# Mutation by Mutation: An Antibody Against a Cyanobacterial DUF2605 Protein

The target is a DUF2605 domain-containing protein from Cyanophyceae.

Target sequence: MNHQADHTELLRTILKPLLEDFLYWFGRAKSLLENHDMPTLDTAEQADLLARIIGAHQEVMAAKTLFASLGEQVAVDLSVVNQWHQLVAECWTVSIAYHRSQDSTL

Starting antibody, heavy chain (HC) and light chain (LC) variable domains: VH: EVQLLESGGGLVQPGGSLRLTCATSGFTFRYDVESWVRQAPGKGLEWVSSYEISDGYTYYADSVKGRFTISRDNSKSTLSLHMNSLRAEDSALYFCAKLQYNEETDTLSISWGQGTLVTVSS VL: DIQMTQSPSTLSASVGDRVTITCRASQSILLQLAWYQQKPGKAPKLLIYTADTLESGVPSRFSGSGSGTEFTLTISSLQPDDFATYYCQHYNPSSWTFGQGTKVEIK

Structure prediction before any mutation:
């Protein structure tokens, strides 16, 4: 009986916070891109990145809902998680580029 | 400050196995990525494998996929590369490296160890 | 997968010269590019990340520029300590891709 409780606890301690953190990073970058022009990105690049972030945010929301609905025992598709990790790194790039643009105007 | 120290390199025969380890110290953030990068004598840098601290997600270069396994002991802050079915072309200086984003300063760092030498020779 | 093409492969220069190294990505990598300096027997040293952001402690004679597919490292006035091999890198959790390297030698 401990086996199922241990598995559910592992998924809850790792995957659930991970999905919430993806939402955090995607939400933060979405706000920056919607409210500021990034001088180091052209208009098309910025629009494409924003669209990808919005799409990924929706995917993570759906995964979080499904995870909760299926007793927190559903594995997430590896290729999707890979895409989310890649996009989080792009979110950091947005924050770094924005911060640098603010410093250069001083 | 992040510091990385590799060990476990040595001489091994073709088809043999080795386990490299990298002791990490300093801050580890949940979204850090820890990697192995190698450099054959007189050659450029070649990425081998990466490990996502947050969930244990792993990545491999095609040249090592199926032969190498990356793992991490989080309680000891130790990254490992288990190398099987070694070939002459795997001979290189193996570095561990760590990519870290600092949200408070909006800065990024990529820190490197000094490397450990692997020689595959009969 | 993304390929990084670096040029030139070797560059001969004198102290005081302006040095320019270029790096091309096979597809857009936005700003996810780093530049490294490496000396024989040493680990790579990070110079620039996010295409143009100077790492702490790196001399201001180093600068980076570019976005998308074309990137440049510039050394405004070459110093004796700058004779080394330079690498560009696309960094992303799924894979790290390095250019072939540029060796900067004494003319």
């Amino acid at each position: 009986m401990n086996h199922q409780a241990d598995h559910t606890e592992l998924l809850r301690t790792i995957l659930k916070p991970l999905l919430e953190d993806f939402l955090y990073w995607f939400g933060r970058a979405k706000s920056l891109l919607e409210n500021h022009d990034m001088p180091t990105l052209d208009t098309a690049e910025q629009a494409d990145l924003l669209a990808r972030i919005i799409g990924a945010h929706q995917e993570v929301m759906a995964a979080k809902t499904l995870f909760a609905s299926l007793g927190e025992q559903v594995a997430v598709d590896l290729s999707v998680v890979n895409q989310w990790h890649q996009l989080v790194a792009e979110c950091w790039t947005v924050s770094i580029a924005y911060h640098r643009s603010q410093d250069s105007t001083l | 400050e992040v510091q990385l120290l590799e060990s476990g390199g040595g001489l091994v025969q073709p088809g043999g196995s080795l386990r490299l380890t990298c002791a990490t110290s300093g801050f580890t953030f949940r979204y850090d990525v820890e990697s192995w990068v190698r450099q054959a004598p007189g050659k450029g840098l070649e990425w081998v494998s990466s490990y996502e601290i947050s969930d244990g997600y792993t990545y491999y270069a095609d040249s090592v996929k199926g032969r190498f396994t990356i793992s991490r002991d989080n309680s000891k802050s130790t990254l490992s590369l288990h190398m099987n079915s070694l070939r002459a072309e795997d001979s290189a200086l193996y570095f561990c490296a760590k990519l870290q984003y600092n949200e408070e300063t909006d800065t990024l760092s990529i820190s490197w160890g000094q490397g450990t030498l692997v020689t595959v020779s009969s | 997968d993304i390929q990084m093409t670096q040029s030139p492969s070797t560059l001969s220069a004198s102290v005081g010269d302006r040095v320019t190294i270029t790096c091309r990505a096979s597809q857009s990598i936005l700003l996810q590019l780093a530049w490294y300096q490496q000396k024989p027997g040493k680990a790579p040293k990070l110079l620039i990340y996010t295409a143009d952001t100077l790492e702490s402690g790196v001399p201001s004679r180093f600068s980076g520029s570019g976005s998308g597919t074309e990137f440049t490292l510039t050394i405004s006035s070459l110093q004796p300590d700058d004779f080394a091999t330079y690498y560009c890198q696309h960094y992303n959790p799924s894979s790290w891709t390095f250019g072939q390297g540029t060796k900067v030698e004494i003319k």

Every structure and every effect described here was computed from models of the interface; nothing was tested at the bench. Residues are numbered sequentially along each chain.

## HC E103->H + LC T50->L

HC E103->H + LC T50->L on the binder: predicted binding well down vs. the running best, here the starting design, which stayed in place. E103, in CDR-H3, had hydrogen-bonded to the target's Y24 and packed against Y24 and W25; H103 kept only W25. In CDR-L2, L50 held on to I96 and added T93. Elsewhere, HC Y101 lost a hydrogen bond to R28, and HC D106 lost its packing on S95 and H99. The missing polar link to Y24 may have hurt, but the pair can't be separated.

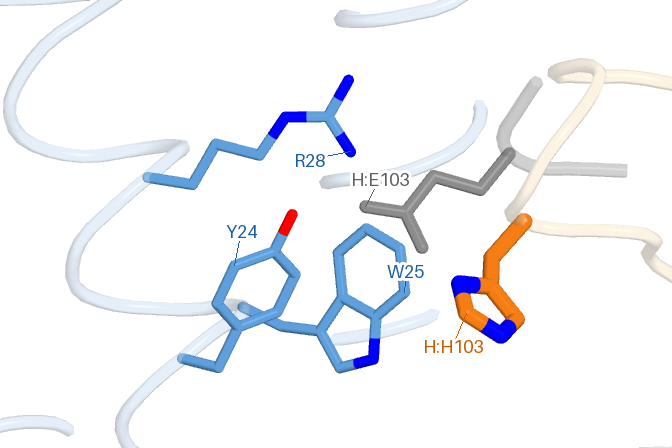
HC E103->H beside target residues Y24, W25 and R28, with the old side chain in gray, the new one in orange and the target in blue. Here and below, any dashes link polar atoms that lie close in one sampled model; the text follows the consensus of the predictions, so the two can differ.

## HC Y101->I + LC L31->A

When HC Y101->I + LC L31->A was introduced into the running best, binding to the target was predicted to be greatly weakened, so neither mutation was kept. Y101, in CDR-H3, had packed on W25, W92 and I96 and hydrogen-bonded to R28. L31, in CDR-L1, had rested on T40, L41 and T93. The model couldn't place the variant reliably, so there are no new contacts to read. Isoleucine has no aromatic ring and alanine is small, so both sites probably lost packing.

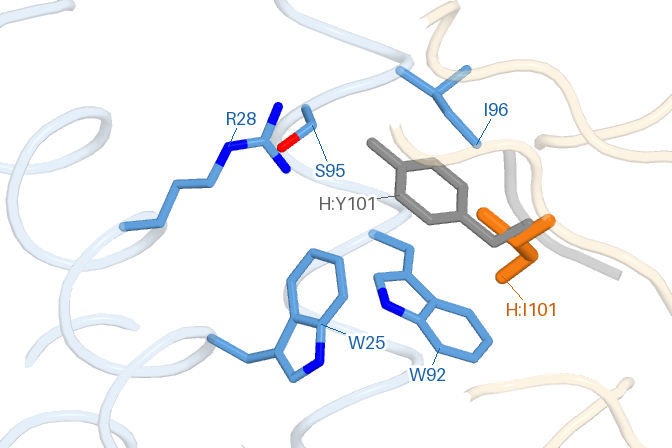
HC Y101->I, laid onto the earlier design's pose, with target residues W25, R28, W92, S95 and I96.

## HC Y57->F + HC Y101->F

In the HC Y57->F + HC Y101->F variant, the binder's predicted hold on the target was essentially unchanged, and the running best stood. Each mutation removes only a hydroxyl. Y57, in CDR-H2, gave up a hydrogen bond to the backbone of L78 but still packed on L78, V81, N82 and H85. Y101 gave up its bond to R28 but kept W25, W92 and I96. It seems the rings matter more here than the hydroxyls.

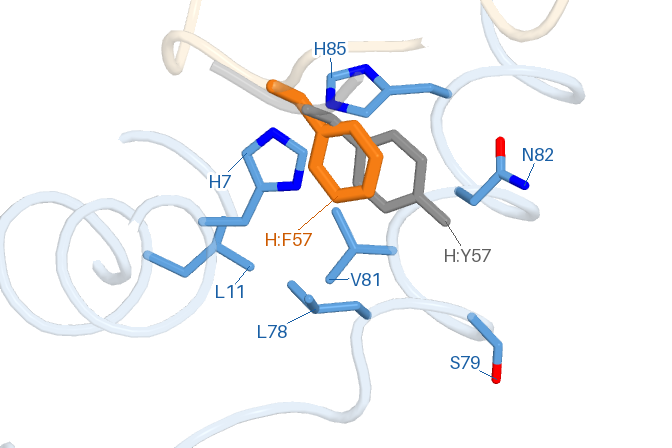
HC Y57->F near target residues H7, L11, L78, S79, V81, N82 and H85.

## HC Y59->I + HC D106->G

For the HC Y59->I + HC D106->G variant, predicted affinity for the target relative to the running best fell sharply, and the design was dropped. Y59, in CDR-H2, had only grazed N82 and H85. D106, in CDR-H3, had done much more: a salt bridge with R28, plus packing and a hydrogen bond at H99 and packing on S95. No trustworthy placement emerged for the variant. Glycine has no charge to offer R28, a likely part of the loss, though Y59->I wasn't tested alone.

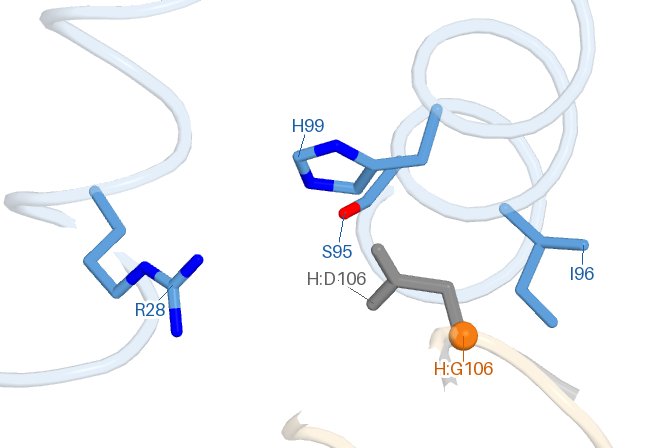
HC D106->G with target residues R28, S95, I96 and H99.

## LC T53->E

Taken alone, the LC T53->E variant was predicted to bind the target about as tightly as the running best, which was retained. T53, in CDR-L2, had packed on R100. E53 formed a salt bridge with R100 and also reached I96, while HC Y101 lost its hydrogen bond to R28. The acid suits the arginine, but that gain may have been offset by the loss elsewhere.

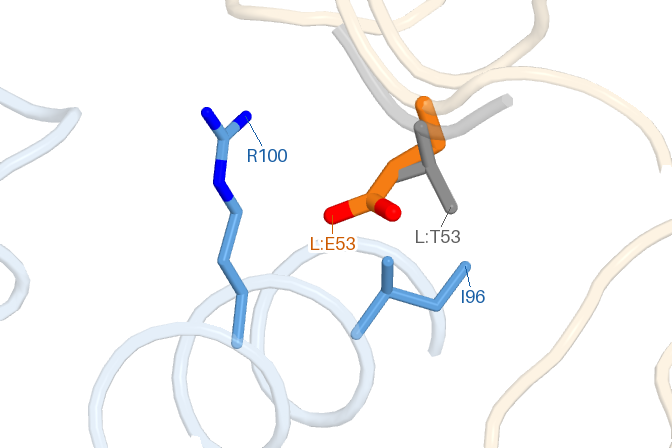
LC T53->E with target residues I96 and R100.

## LC S28->I

Within the binder, the LC S28->I change was predicted to decrease its affinity for the target, and it was not carried forward. S28, in CDR-L1, sat at the margin near E45; I28 found no lasting contact. LC T53 gained a hydrogen bond to R100, but HC Y101 lost one to R28 and LC S94 lost its packing on Q86. A greasy side chain probably has little to gain beside an acidic residue, though the contacts don't fully explain the drop.

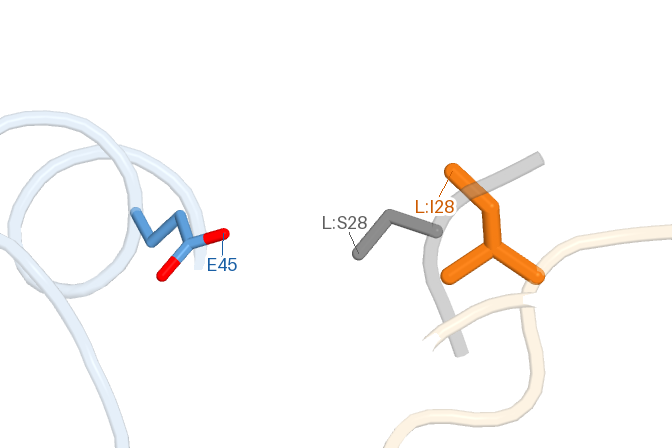
LC S28->I near target residue E45.

## HC Y31->F + LC Y91->F

HC Y31->F + LC Y91->F on the binder: predicted binding up vs. the running best, so both mutations were carried forward. Y31, in CDR-H1, had hydrogen-bonded to D21 and packed on D21, W25 and W92. F31 lost that bond but packed on L18, F22, H85 and V88 as well. In CDR-L3, residue 91 went from no steady contact to packing on T93. A nonpolar ring plausibly suits the greasy surroundings of position 31, but the two mutations weren't tested separately.

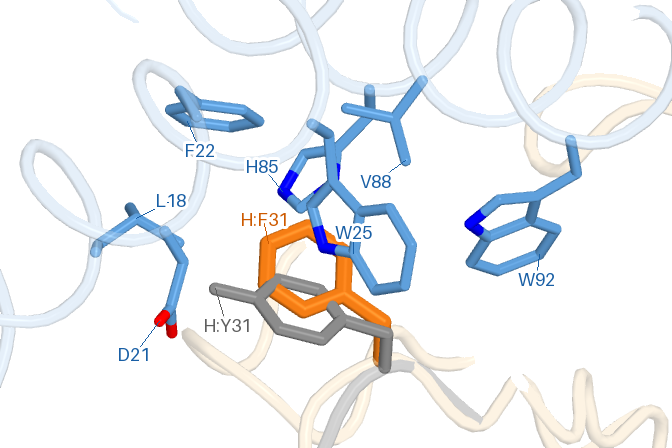
HC Y31->F with target residues L18, D21, F22, W25, H85, V88 and W92.

## HC L108->F + LC T53->E

When HC L108->F + LC T53->E was introduced into the running best, binding to the target was predicted to be weakened, and neither was kept. F108, in CDR-H3, added W92 to leucine's contact with I96. E53 replaced threonine's hydrogen bond to R100 with a salt bridge. Meanwhile, HC F31 lost its packing on W25. Because T53->E had been neutral by itself in the earlier background, the bulkier F108 is the likelier culprit, though not a proven one.

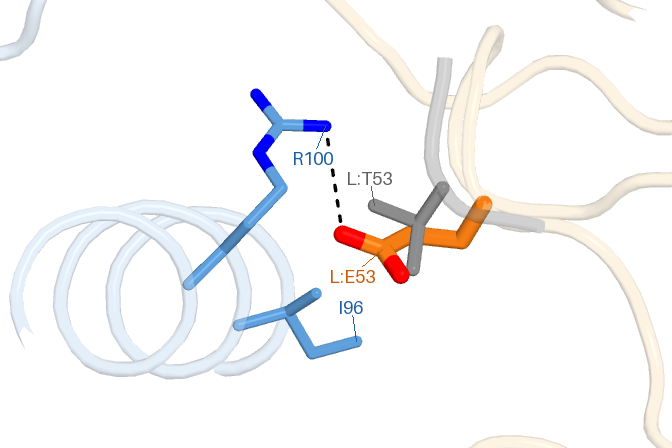
LC T53->E with target residues I96 and R100, in the design that also carries HC L108->F.

## LC Q32->T

In the LC Q32->T variant, the binder's predicted hold on the target was stronger, and T32 joined the running best. Q32, in CDR-L1, had packed only on E90. T32 hydrogen-bonded to Q86 and packed on A89 and E90. The whole pose shifted: HC R30 now packed on D21 and Y24, and HC E52 hydrogen-bonded to H85, while HC D55 and HC Y59 lost hydrogen bonds to H85 and N82. Threonine, small and partly polar, appears to fit this mixed patch.

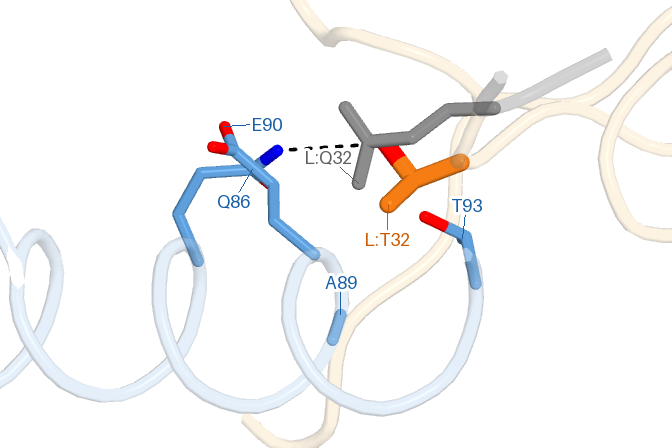
LC Q32->T with target residues Q86, A89, E90 and T93.

## LC T32->L

For the LC T32->L variant, predicted affinity for the target relative to the running best fell sharply, so T32 stayed. L32 touched only A89, losing the hydrogen bond to Q86 and the packing on E90. HC E52 also lost its packing on H85, and HC L99 its packing on W92. Leucine's side chain can't hydrogen-bond, which probably makes it a poor partner for Q86.

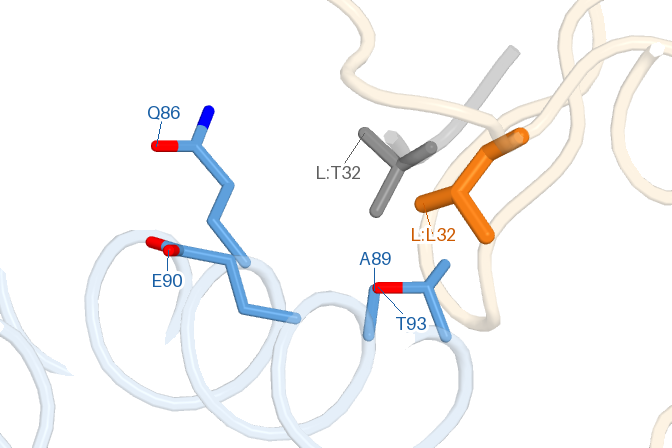
LC T32->L with target residues Q86, A89, E90 and T93.

## LC L30->V

Taken alone, the LC L30->V variant was predicted to bind the target far less tightly than the running best, and it was set aside. L30, in CDR-L1, had packed on E90; V30 packed on L41 instead, and the pose shifted. HC S54 lost a hydrogen bond to D21, while HC D55 gained one to H85. Valine's smaller size may matter, but these mixed changes don't account for so large a drop.

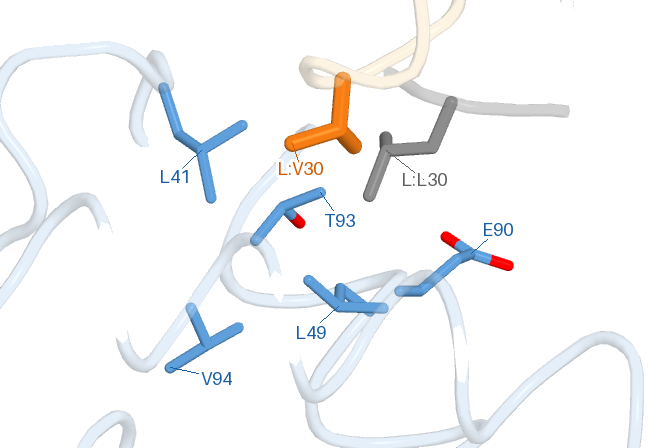
LC L30->V with target residues L41, L49, E90, T93 and V94.

## LC S94->Y

Within the binder, the LC S94->Y change was predicted to decrease its affinity for the target, so serine remained. S94, in CDR-L3, had hydrogen-bonded to N82 and packed on H85; Y94 kept only H85. Across the interface, HC F31 lost its packing on F22 and H85. Tyrosine's bulk is the probable problem, since it too can hydrogen-bond.

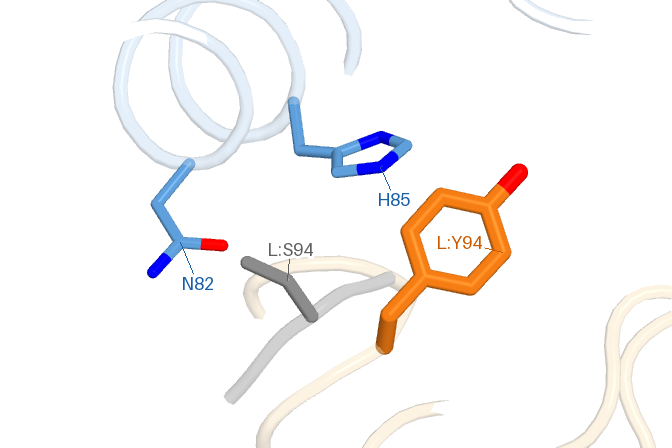
LC S94->Y with target residues N82 and H85.

## LC T53->D

LC T53->D on the binder: predicted binding flat vs. the running best, which was left as it was. D53 swapped threonine's hydrogen bond to R100 for a salt bridge, but neighboring LC D52 lost its own salt bridge with the same arginine. One acidic partner seems to have replaced another, with little net gain.

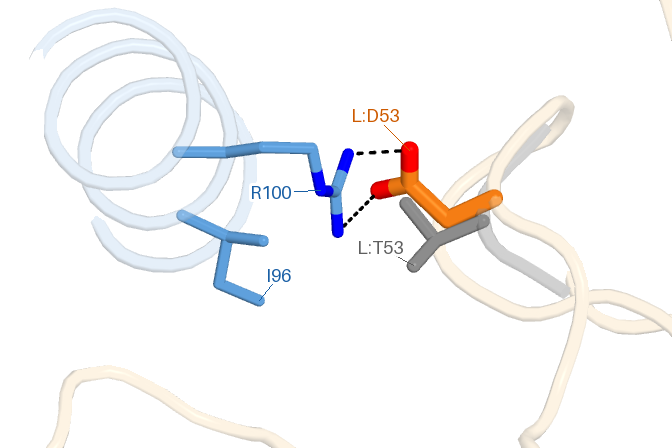
LC T53->D with target residues I96 and R100.

## HC L108->I

When HC L108->I was introduced into the running best, binding to the target was predicted to be weakened, and leucine was retained. L108 had packed on W92; I108 moved to I96. HC R30 lost its packing on D21 and Y24, and HC F31 traded F22 for Y24. The two side chains are equally greasy and similar in size, so shape is the likely difference.

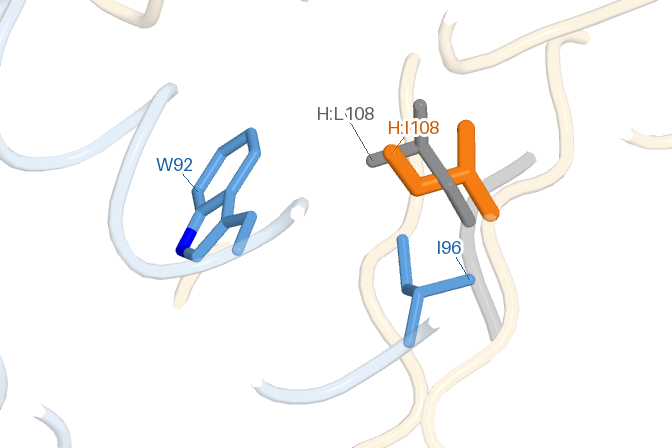
HC L108->I with target residues W92 and I96.

## HC R30->Y + LC N92->H

In the HC R30->Y + LC N92->H variant, the binder's predicted hold on the target was much weaker, and both mutations were discarded. R30, in CDR-H1, had formed a salt bridge with D21 and packed on D21 and Y24. N92, in CDR-L3, had hydrogen-bonded to Q86 and packed on Q86 and H85. The variant had no dependable pose. Tyrosine can't supply arginine's positive charge, a plausible cost, but N92->H may share the blame.

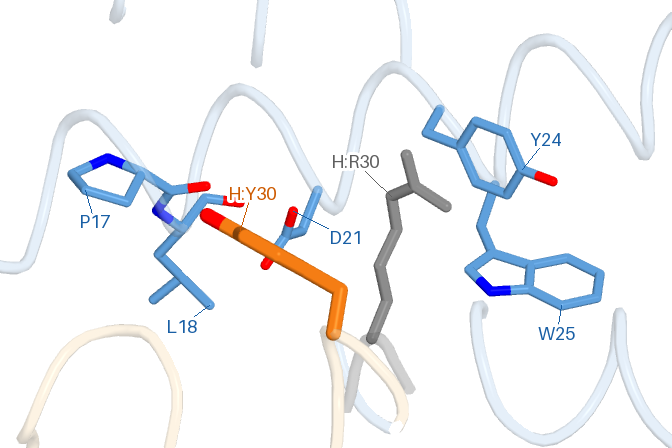
HC R30->Y, laid onto the earlier design's pose, with target residues P17, L18, D21, Y24 and W25.

## HC F31->D + LC P93->H

For the HC F31->D + LC P93->H variant, predicted affinity for the target relative to the running best fell sharply, and neither mutation was adopted. F31 had filled a largely greasy site lined by L18, F22, W25, V88 and W92, with D21 and H85 also in contact. P93, in CDR-L3, had packed on H85 and W92. Again, the model gave no reliable placement. Aspartate would bring a negative charge to that site, close to the acidic D21, which probably counts against it.

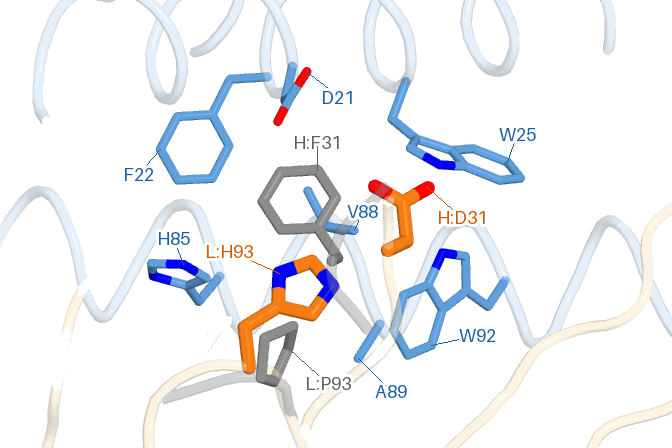
HC F31->D and LC P93->H, laid onto the earlier design's pose, with target residues D21, F22, W25, H85, V88, A89 and W92.

## HC S54->R

Taken alone, the HC S54->R variant was predicted to bind the target about as tightly as the running best, which was kept. S54, in CDR-H2, had hydrogen-bonded to D21; R54 made no steady contact, despite a charge that could pair with D21. HC D106 gained a hydrogen bond to H99, while HC L99 lost W92 and LC Y49 lost I96. These gains and losses may roughly cancel.

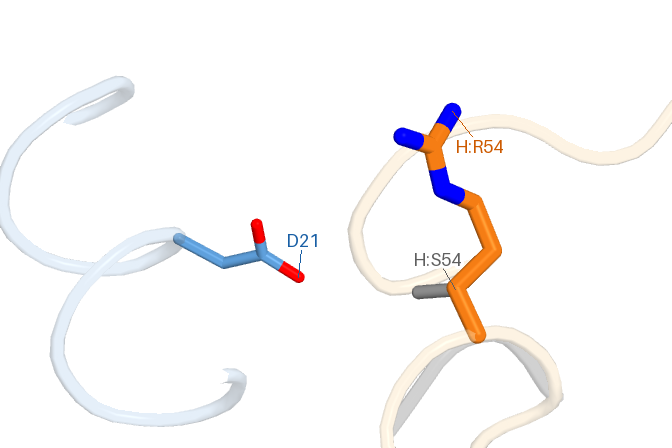
HC S54->R near target residue D21.

## The final design

The overall best is the design carrying HC Y31->F, LC Y91->F and LC Q32->T. Its binding is predicted to be far stronger than the starting antibody's.

Final antibody, HC and LC: VH: EVQLLESGGGLVQPGGSLRLTCATSGFTFRFDVESWVRQAPGKGLEWVSSYEISDGYTYYADSVKGRFTISRDNSKSTLSLHMNSLRAEDSALYFCAKLQYNEETDTLSISWGQGTLVTVSS VL: DIQMTQSPSTLSASVGDRVTITCRASQSILLTLAWYQQKPGKAPKLLIYTADTLESGVPSRFSGSGSGTEFTLTISSLQPDDFATYYCQHFNPSSWTFGQGTKVEIK

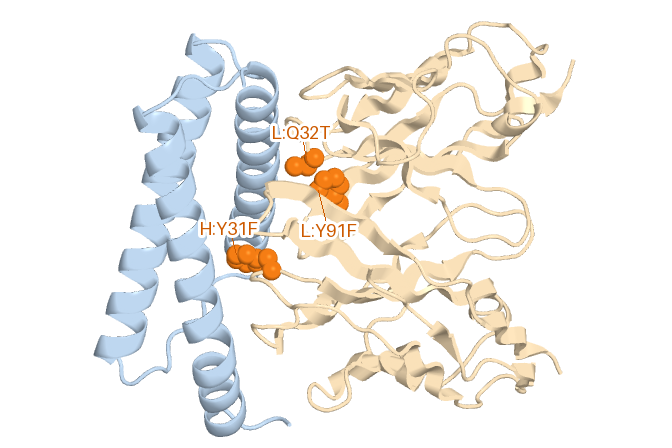
The whole final complex, with the target in pale blue, the binder in pale orange and the side chains that differ from the start as orange spheres.

## What this target wants from a binder

The predictions favor a greasy, aromatic center. HC 31 suits phenylalanine, facing L18, F22, W25, V88 and W92, and a charge there looks risky. HC 101 wants an aromatic ring, with or without its hydroxyl. HC 108 favors leucine: isoleucine alone was worse, as was phenylalanine alongside another mutation.

Around that center, charges should be matched: HC R30 with the target's D21, HC D106 with R28, and LC D52 with R100. The evidence for keeping R30 and D106 comes only from paired mutations. A second acid at LC 53 brought no clear benefit.

On the light chain, position 32 favors a small side chain that can hydrogen-bond to Q86, as threonine does. Position 30 prefers leucine to valine, and position 94 prefers serine to bulky tyrosine. The things to avoid are greasy replacements at LC 28 and LC 32, and swaps that give up central packing or a charge partner.